# Nanobody variants against a putative Fis-like DNA-binding protein

The surface covered by this nanobody was a mostly helical face of a putative Fis-like DNA-binding protein from Gammaproteobacteria. It combined a patch of hydrophobic side chains, a partly polar loop and a few charged residues. Nothing here was measured: all structures and outcomes were computed.

Target sequence: MEATQQSAKVINIDNKIPTAIPLSTQVKQAIELYFSQLNGHDAAGLHAMVIGEVEKPLLEVTLQHAGYNQTKAAKVLGLSRSTLRKKLDQYGIS

Starting nanobody: EVQLVESGGGLVQPGGSLTLSCAASGFTVSGRYLAWYRQAPGKKRELVAGINSLGMIAYMDSVKGRFTISRDNAKNSVYLQMNSLRAEDTAVYYCAAALSFLSITNLYWGQGTLVTVSS

Predicted complex (target, then binder):
């Protein structure tokens, strides 16, 4: 049903994924649902749970790209070297 | 076929402890978002605890410090250790799984296990 749904086919960076929704929308929808399922209770640990799914692989791949040079990886990421080191320790990335 | 089977529910006194288990089949719990929900009579189902694909954990604030979610990849299972139980913890507890936290709009559900906290 959905696999044939697409139209403006040109040579572009989109790999003809006709039904993909933006990441920001996916995050918003998931977090809105998460809060609705707490029935008015507060949550603990949400920031790490959500951000970690994106941040850990971002750091891992960038560090690998930089040949495990933390100064170079920090520059690519737009982070200070001290901030990068703290995050790598937080995620257990060697 | 994807299945989640909960066990470990029962009758317990206030202040007591129980361990709930959820055995998964048809998929591996490794790399998935897994959660425990509960539903008390006459109330909406509510999220109790979740563990994401990276092992990061979030809890409902009223259970933090009393409940612990964990995943055992070798046994393809997820657990909820419940300590210092209170009457308000009485509910049917459900195990749930999704591809990731971002996919919680599409949860697979177990059939539930009853926990009764009563003196």
């Amino acid at each position: 049903m959905e696999a044939t749904q697409q139209s403006a086919k040109v040579i572009n960076i989109d790999n003809k994924i006709p039904t993909a929704i933006p990441l920001s929308t996916q995050v918003k929808q998931a977090i809105e649902l998460y809060f609705s399922q707490l029935n008015g209770h507060d949550a603990a640990g949400l920031h790490a749970m959500v951000i970690g799914e994106v941040e850990k692989p971002l750091l891992e791949v960038t560090l690998q790209h930089a040949g495990y040079n933390q100064t170079k990886a920090a520059k690519v990421l737009g982070l200070s070297r001290s901030t990068l080191r703290k995050k790598l320790d937080q995620y257990g990335i060697s | 076929e994807v299945q989640l089977v909960e066990s470990g529910g029962g009758l317990v006194q206030p202040g007591g402890s129980l361990t709930l288990s959820c055995a998964a089949s048809g998929f591996t719990v490794s790399g998935r978002y897994l959660a425990w929900y509960r539903q008390a009579p006459g109330k909406k189902r509510e999220l109790v605890a979740g563990i994401n694909s990276l092992g990061m954990i979030a809890y409902m604030d009223s259970v933090k410090g009393r409940f612990t979610i964990s995943r055992d990849n070798a046994k393809n299972s997820v657990y909820l250790q419940m300590n210092s139980l209170r009457a308000e913890d009485t509910a049917v507890y459900y195990c749930a799984a999704a591809l990731s936290f971002l996919s919680i709009t599409n949860l697979y559900w177990g059939q539930g296990t009853l926990v009764t906290v009563s003196s």

Residues are numbered sequentially along each chain, without an antibody scheme. In the starting model, the binder's CDR3 lay against target V27 to Y34 and reached across to L46, M49 and V50. CDR2 followed the target from A44 to K56, while framework residues met target Q37 and the loop after it. Each variant was made from, and compared with, the best design so far, called the working design.

## 1. F101->W

In this binder, F101->W was predicted to reduce binding. F101 in CDR3 had nestled among target A30, I31, Y34, L46, M49 and V50, a hydrophobic pocket well suited to a phenyl ring. The tryptophan variant could not be placed reliably, perhaps because the indole was too large for that space. F101 stayed.

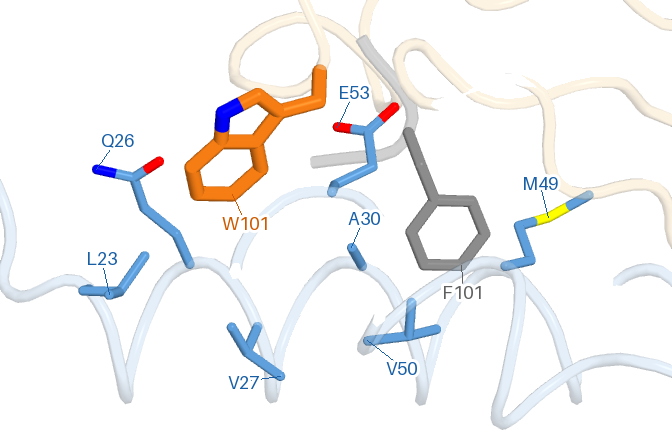
F101->W is overlaid on the earlier pose, with the old side chain in gray, the new one in orange and target residues, including V27, A30, M49 and V50, in blue. The close-ups each come from a single predicted structure, whose polar contacts are dashed; the text goes by what most predictions agree on, which may be fewer bonds.

## 2. L107->S

Per the model, binding after L107->S moved neither up nor down relative to the working design. L107 in CDR3 had only grazed target Q37, and serine made no lasting contact. Elsewhere, binder L47 picked up target L38 and binder M56 picked up target M49, without evident benefit. The swap was not kept.

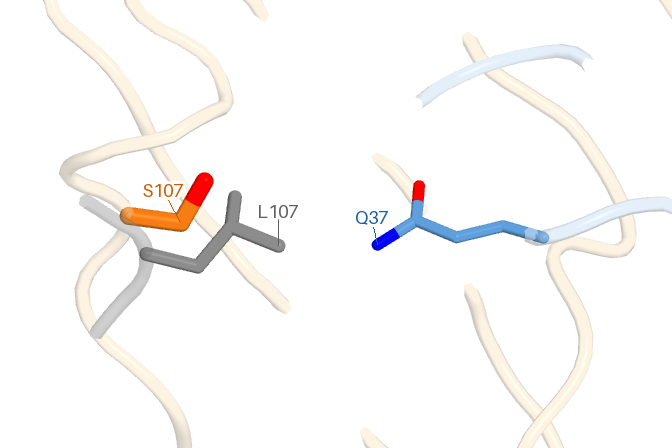
L107->S is shown beside target Q37.

## 3. S100->K

As for S100->K, the binder ended up with worse predicted binding. S100 in CDR3 had lightly brushed target E53. A lysine might in principle pair with that glutamate, but the variant had no dependable pose, suggesting that the long side chain was hard to accommodate. Serine remained.

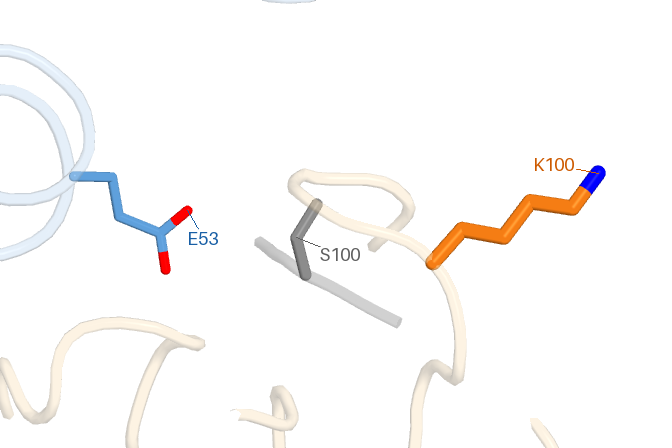
S100->K is overlaid on the earlier pose beside target E53.

## 4. L102->F

In this binder, L102->F boosted predicted binding. Leucine at this CDR3 position had rested on target V27 alone, whereas phenylalanine spread across target Q26, V27, V50, E53 and V54. The broader ring probably buried hydrophobic surface that leucine had left open. Binder L47 and M56 also gained target L38 and M49, respectively, though the same gains had not helped in variant 2. This variant became the working design.

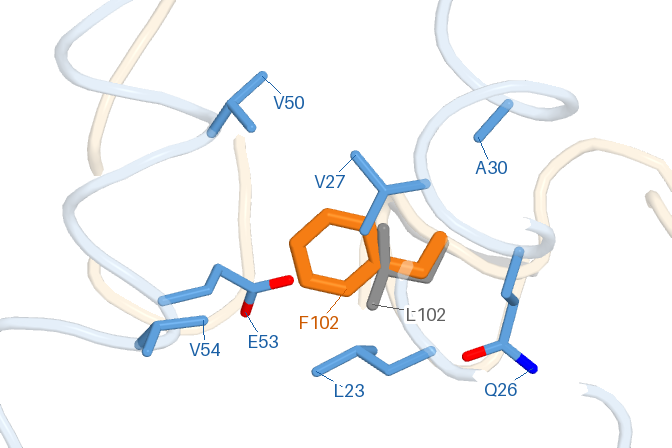
L102->F is shown with target Q26, V27, V50, E53 and V54.

## 5. A58->M

Per the model, binding after A58->M moved sharply downward from the working design. The methyl group of A58 in CDR2 had sat against target G45 and M49. Glycine lets a partner come very close to the backbone, so there was probably no room for methionine. The variant found no convincing pose and was dropped.

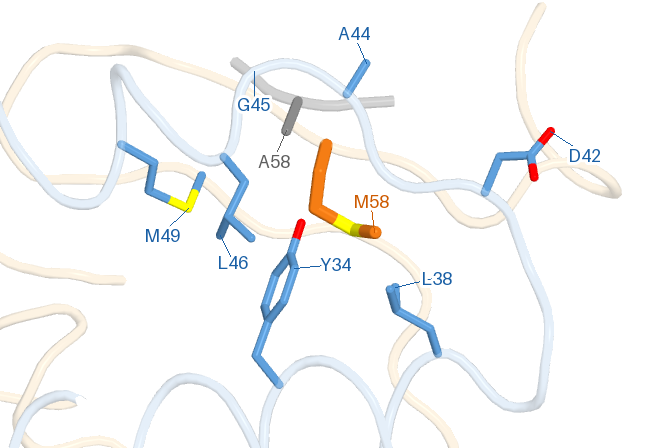
A58->M is shown with target Y34, L38, G45, L46 and M49.

## 6. I104->Y

As for I104->Y, the binder ended up binding far worse in the model. I104 in CDR3 had leaned on target A30, L33 and Y34 along one side of a helix. With tyrosine, the binder's placement became uncertain. A long, rigid ring with a polar tip may have fitted this surface less well than the compact isoleucine, which was retained.

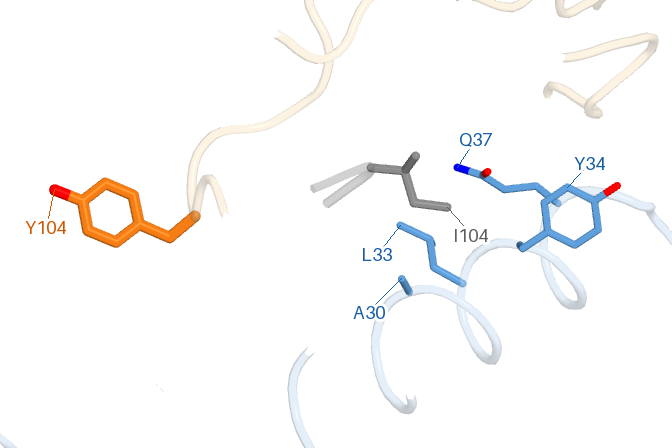
I104->Y is overlaid on the earlier pose with target A30, L33, Y34 and Q37.

## 7. F101->Y

In this binder, F101->Y was predicted to reduce binding greatly. The swap added only a hydroxyl to the ring enclosed by target A30, I31, Y34, L46, M49 and V50, yet no reliable complex emerged. A buried hydroxyl needs both space and a hydrogen-bond partner, and this pocket may have offered neither. The working design kept F101.

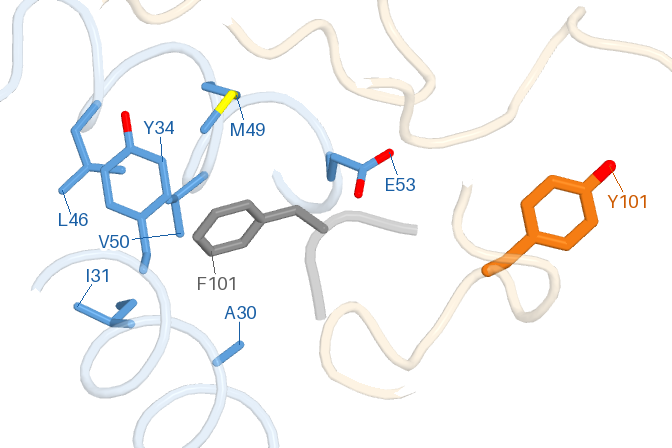
F101->Y is overlaid on the earlier pose with target I31, Y34, L46, M49 and V50.

## 8. T105->G

Per the model, binding after T105->G moved upward. T105 in CDR3 had rested against target L33, which glycine hardly reached. Binder E46 also lost its hydrogen bond to target N39, and binder F102 lost contact with target Q26. These losses did not explain the gain, although glycine's backbone freedom may have eased strain in the loop. G105 was carried forward with F102.

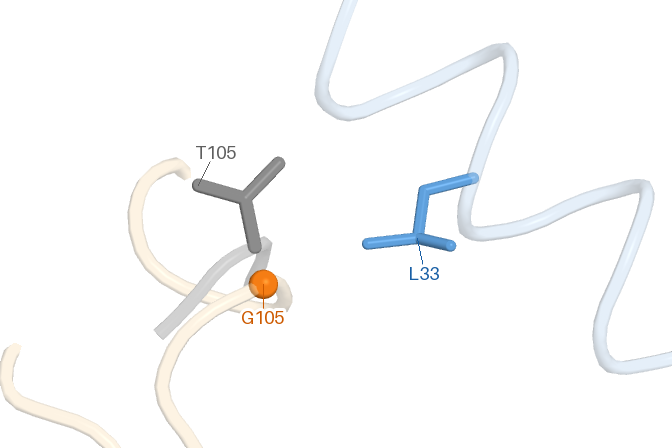
T105->G is shown beside target L33.

## 9. M56->D

As for M56->D, predicted binding ended up much weaker. M56 in CDR2 had stretched across target A48, M49, G52 and Y91, a largely nonpolar surface. Aspartate gave no trustworthy pose, plausibly because it shortened the side chain and put a charge where water would be partly excluded. The swap was discarded.

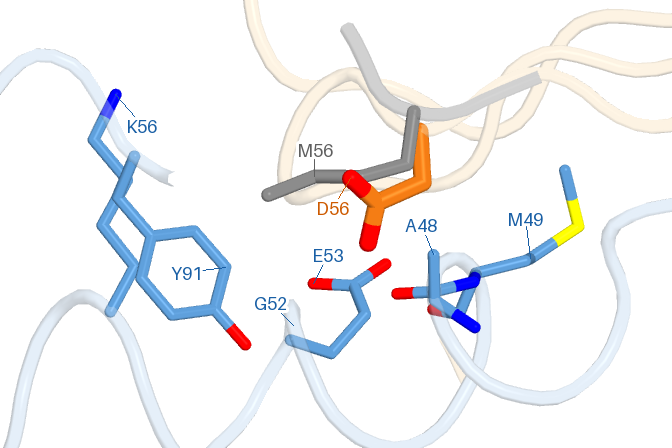
M56->D is overlaid on the earlier pose with target A48, M49, G52 and Y91.

## 10. M56->N

In this binder, M56->N cut predicted binding severely. Asparagine is about the size of aspartate but neutral, and it also left the pose unresolved. Charge alone therefore seemed unable to explain the previous result. More likely, neither short polar residue could replace methionine's reach and packing over target A48, M49, G52 and Y91. M56 stayed.

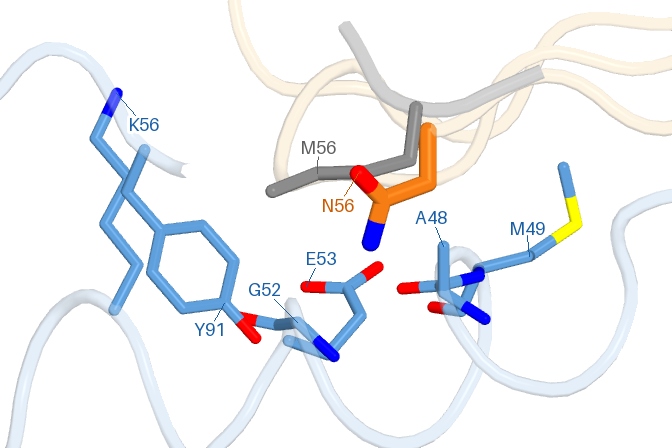
M56->N is overlaid on the earlier pose with target A48, M49, G52 and Y91.

## 11. F101->S

Per the model, binding after F101->S fell far below that of the working design, where the ring contacted target I31, Y34, L46, M49 and V50. The serine variant could not be positioned with confidence, and so small a residue would presumably leave the pocket empty. Together with tryptophan and tyrosine, it suggested that both size and nonpolar character mattered here. Phenylalanine was retained.

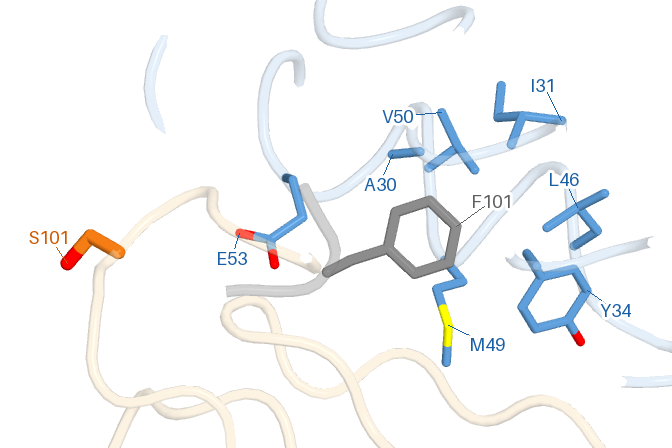
F101->S is overlaid on the earlier pose with target I31, Y34, L46, M49 and V50.

## 12. G31->T

As for G31->T, the binder ended up binding better in the model. Neither residue at this CDR1 position made persistent contact with the target, so direct packing offered no explanation. Elsewhere, binder E46 regained its hydrogen bond to target N39. Threonine may have acted indirectly by restricting the loop's flexibility. T31 joined the working design.

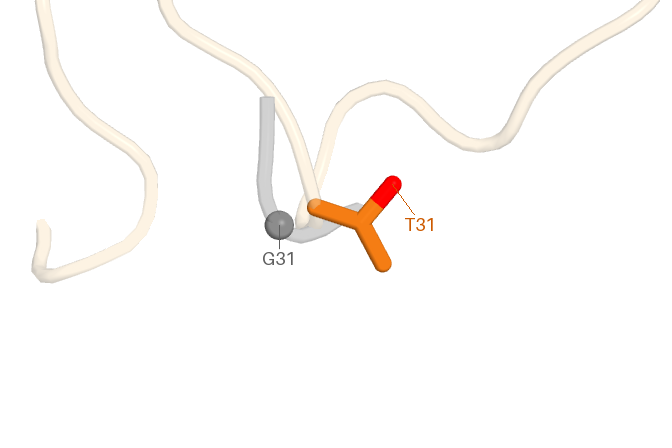
G31->T is shown with no target residue close enough to draw.

## 13. Y59->E

In this binder, Y59->E did not appreciably alter predicted binding. Y59 in CDR2 had formed a backbone-to-backbone hydrogen bond with target A44, and glutamate preserved it, which probably explained the tolerance. Binder E46 gained a hydrogen bond to target H41. Meanwhile, binder A58 and K64 lost their packing against target G45 and A44, respectively, and binder D61 lost its side-chain bond to the backbone of target D42. The swap was not kept.

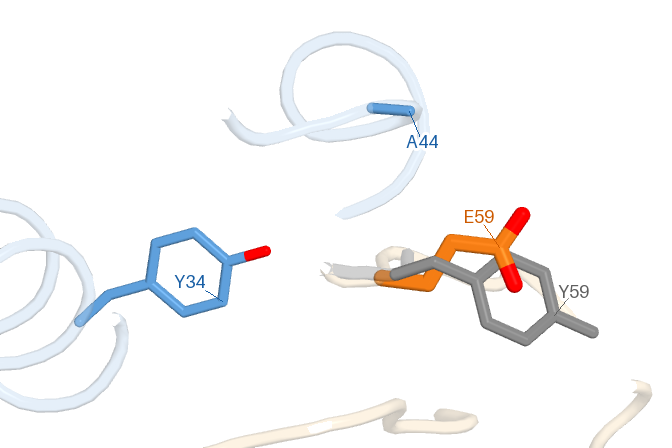
Y59->E is shown with target Y34 and A44.

## 14. Y33->D

Per the model, binding after Y33->D moved steeply downward. The ring of Y33 in CDR1 had lain against target M49, a favorable pairing of aromatic and sulfur-containing side chains. The aspartate variant had no well-defined pose. It probably uncovered the methionine and may also have been repelled by target E53. Y33 remained.

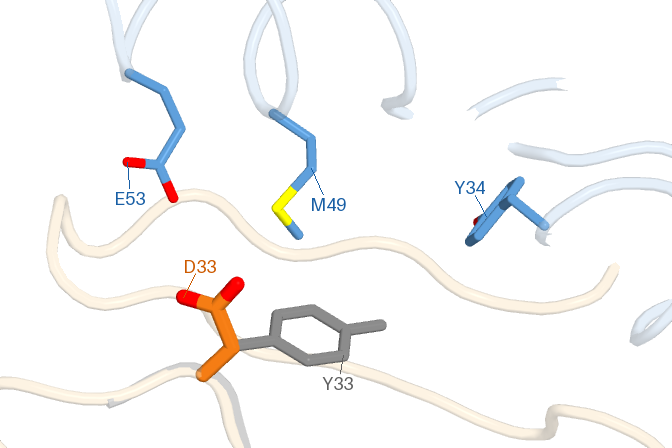
Y33->D is overlaid on the earlier pose with target Y34, M49 and E53.

## 15. S100->K

As for S100->K, now in a binder carrying T31, F102 and G105, predicted binding ended up far worse. Serine had still only skimmed target E53, and lysine again left the complex uncertain. The slight original contact did not explain so large a loss, but crowding or a disturbed CDR3 conformation could have caused it. The swap was again set aside.

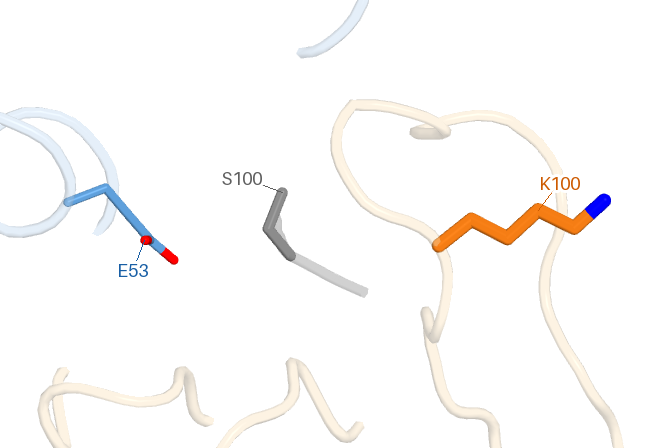
S100->K is overlaid on the earlier pose next to target E53.

## 16. N52->R

In this binder, N52->R was predicted to weaken binding greatly. N52 in CDR2 had donated a hydrogen bond to the backbone of target M49 while tucked against target M49 and E53. Despite that nearby negative charge, arginine produced no credible pose. It was probably too long to keep the close backbone bond, and N52 stayed.

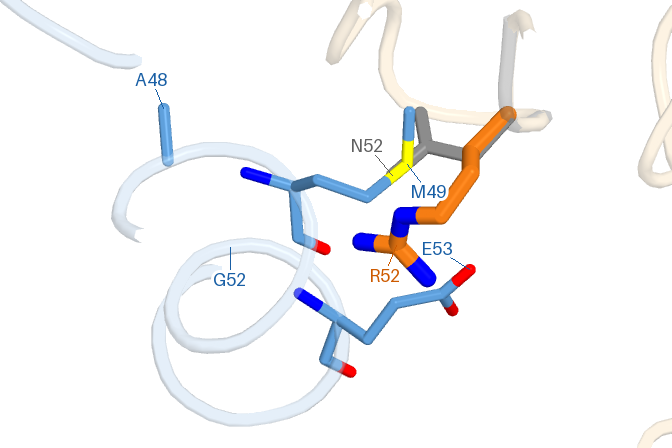
N52->R is overlaid on the earlier pose with target A48, M49, G52 and E53.

## 17. L54->A

Per the model, binding after L54->A moved upward from the working design. L54 in CDR2 had touched target G52 and K56, and alanine kept both while adding target Y91. Binder F101 also gained packing against target E53 and a hydrogen bond to it through its own backbone. The smaller side chain may have let the binder settle closer to the helix. A54 was kept.

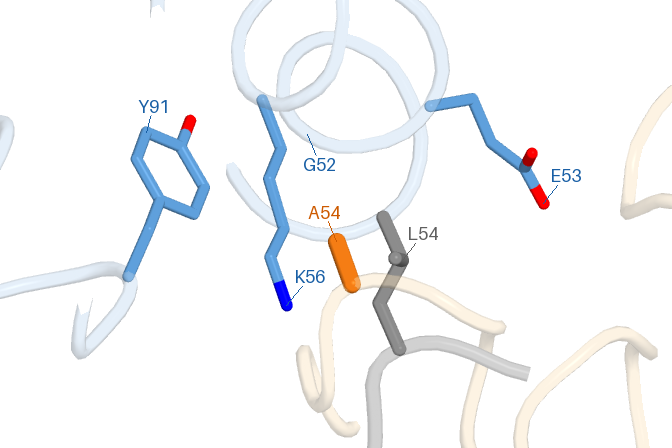
L54->A is shown with target G52, E53, K56 and Y91.

## The best design

The best design overall carried G31->T + L54->A + L102->F + T105->G. It was predicted to bind far better than the start, and its interface was modelled with confidence.

Final nanobody: EVQLVESGGGLVQPGGSLTLSCAASGFTVSTRYLAWYRQAPGKKRELVAGINSAGMIAYMDSVKGRFTISRDNAKNSVYLQMNSLRAEDTAVYYCAAALSFFSIGNLYWGQGTLVTVSS

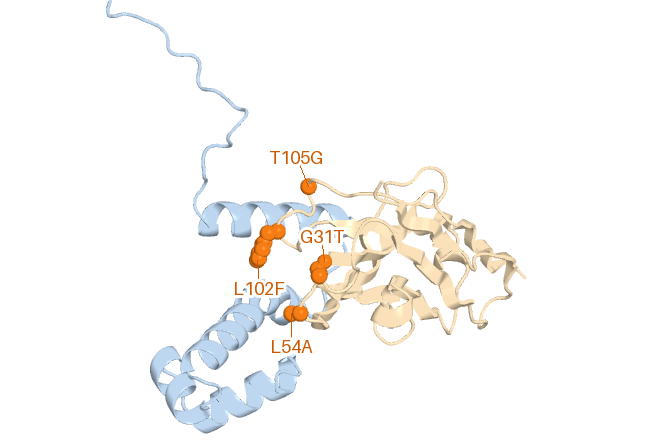
The whole final complex is shown with the target in pale blue, the binder in pale orange and the side chains that differ from the start as orange spheres.

## What this target wants from a binder

The predictions favored a closely fitted hydrophobic CDR3: F101 in the pocket lined by target I31, Y34, L46, M49 and V50, F102 over target V27 and V50, and I104 against target L33 and Y34. Around target M49, they favored the binder's aromatic Y33, small A58 and short, hydrogen-bonding N52, with the long, nonpolar M56 reaching target A48 and Y91.

Binder Y37, E46, L47, Y59 and D61 supplied hydrogen bonds along target Q37 to A44. Of these, only Y59 was varied, and its backbone bond survived a change of side chain. At the edges, the predictions preferred small residues at binder positions 54 and 105, and threonine at position 31 outside the contact surface.

The swaps to avoid, by these predictions, were added bulk at binder positions 58, 101 and 104, short polar or acidic residues at 33, 56 and 101, and long basic residues at 52 and 100, even with target E53 close by.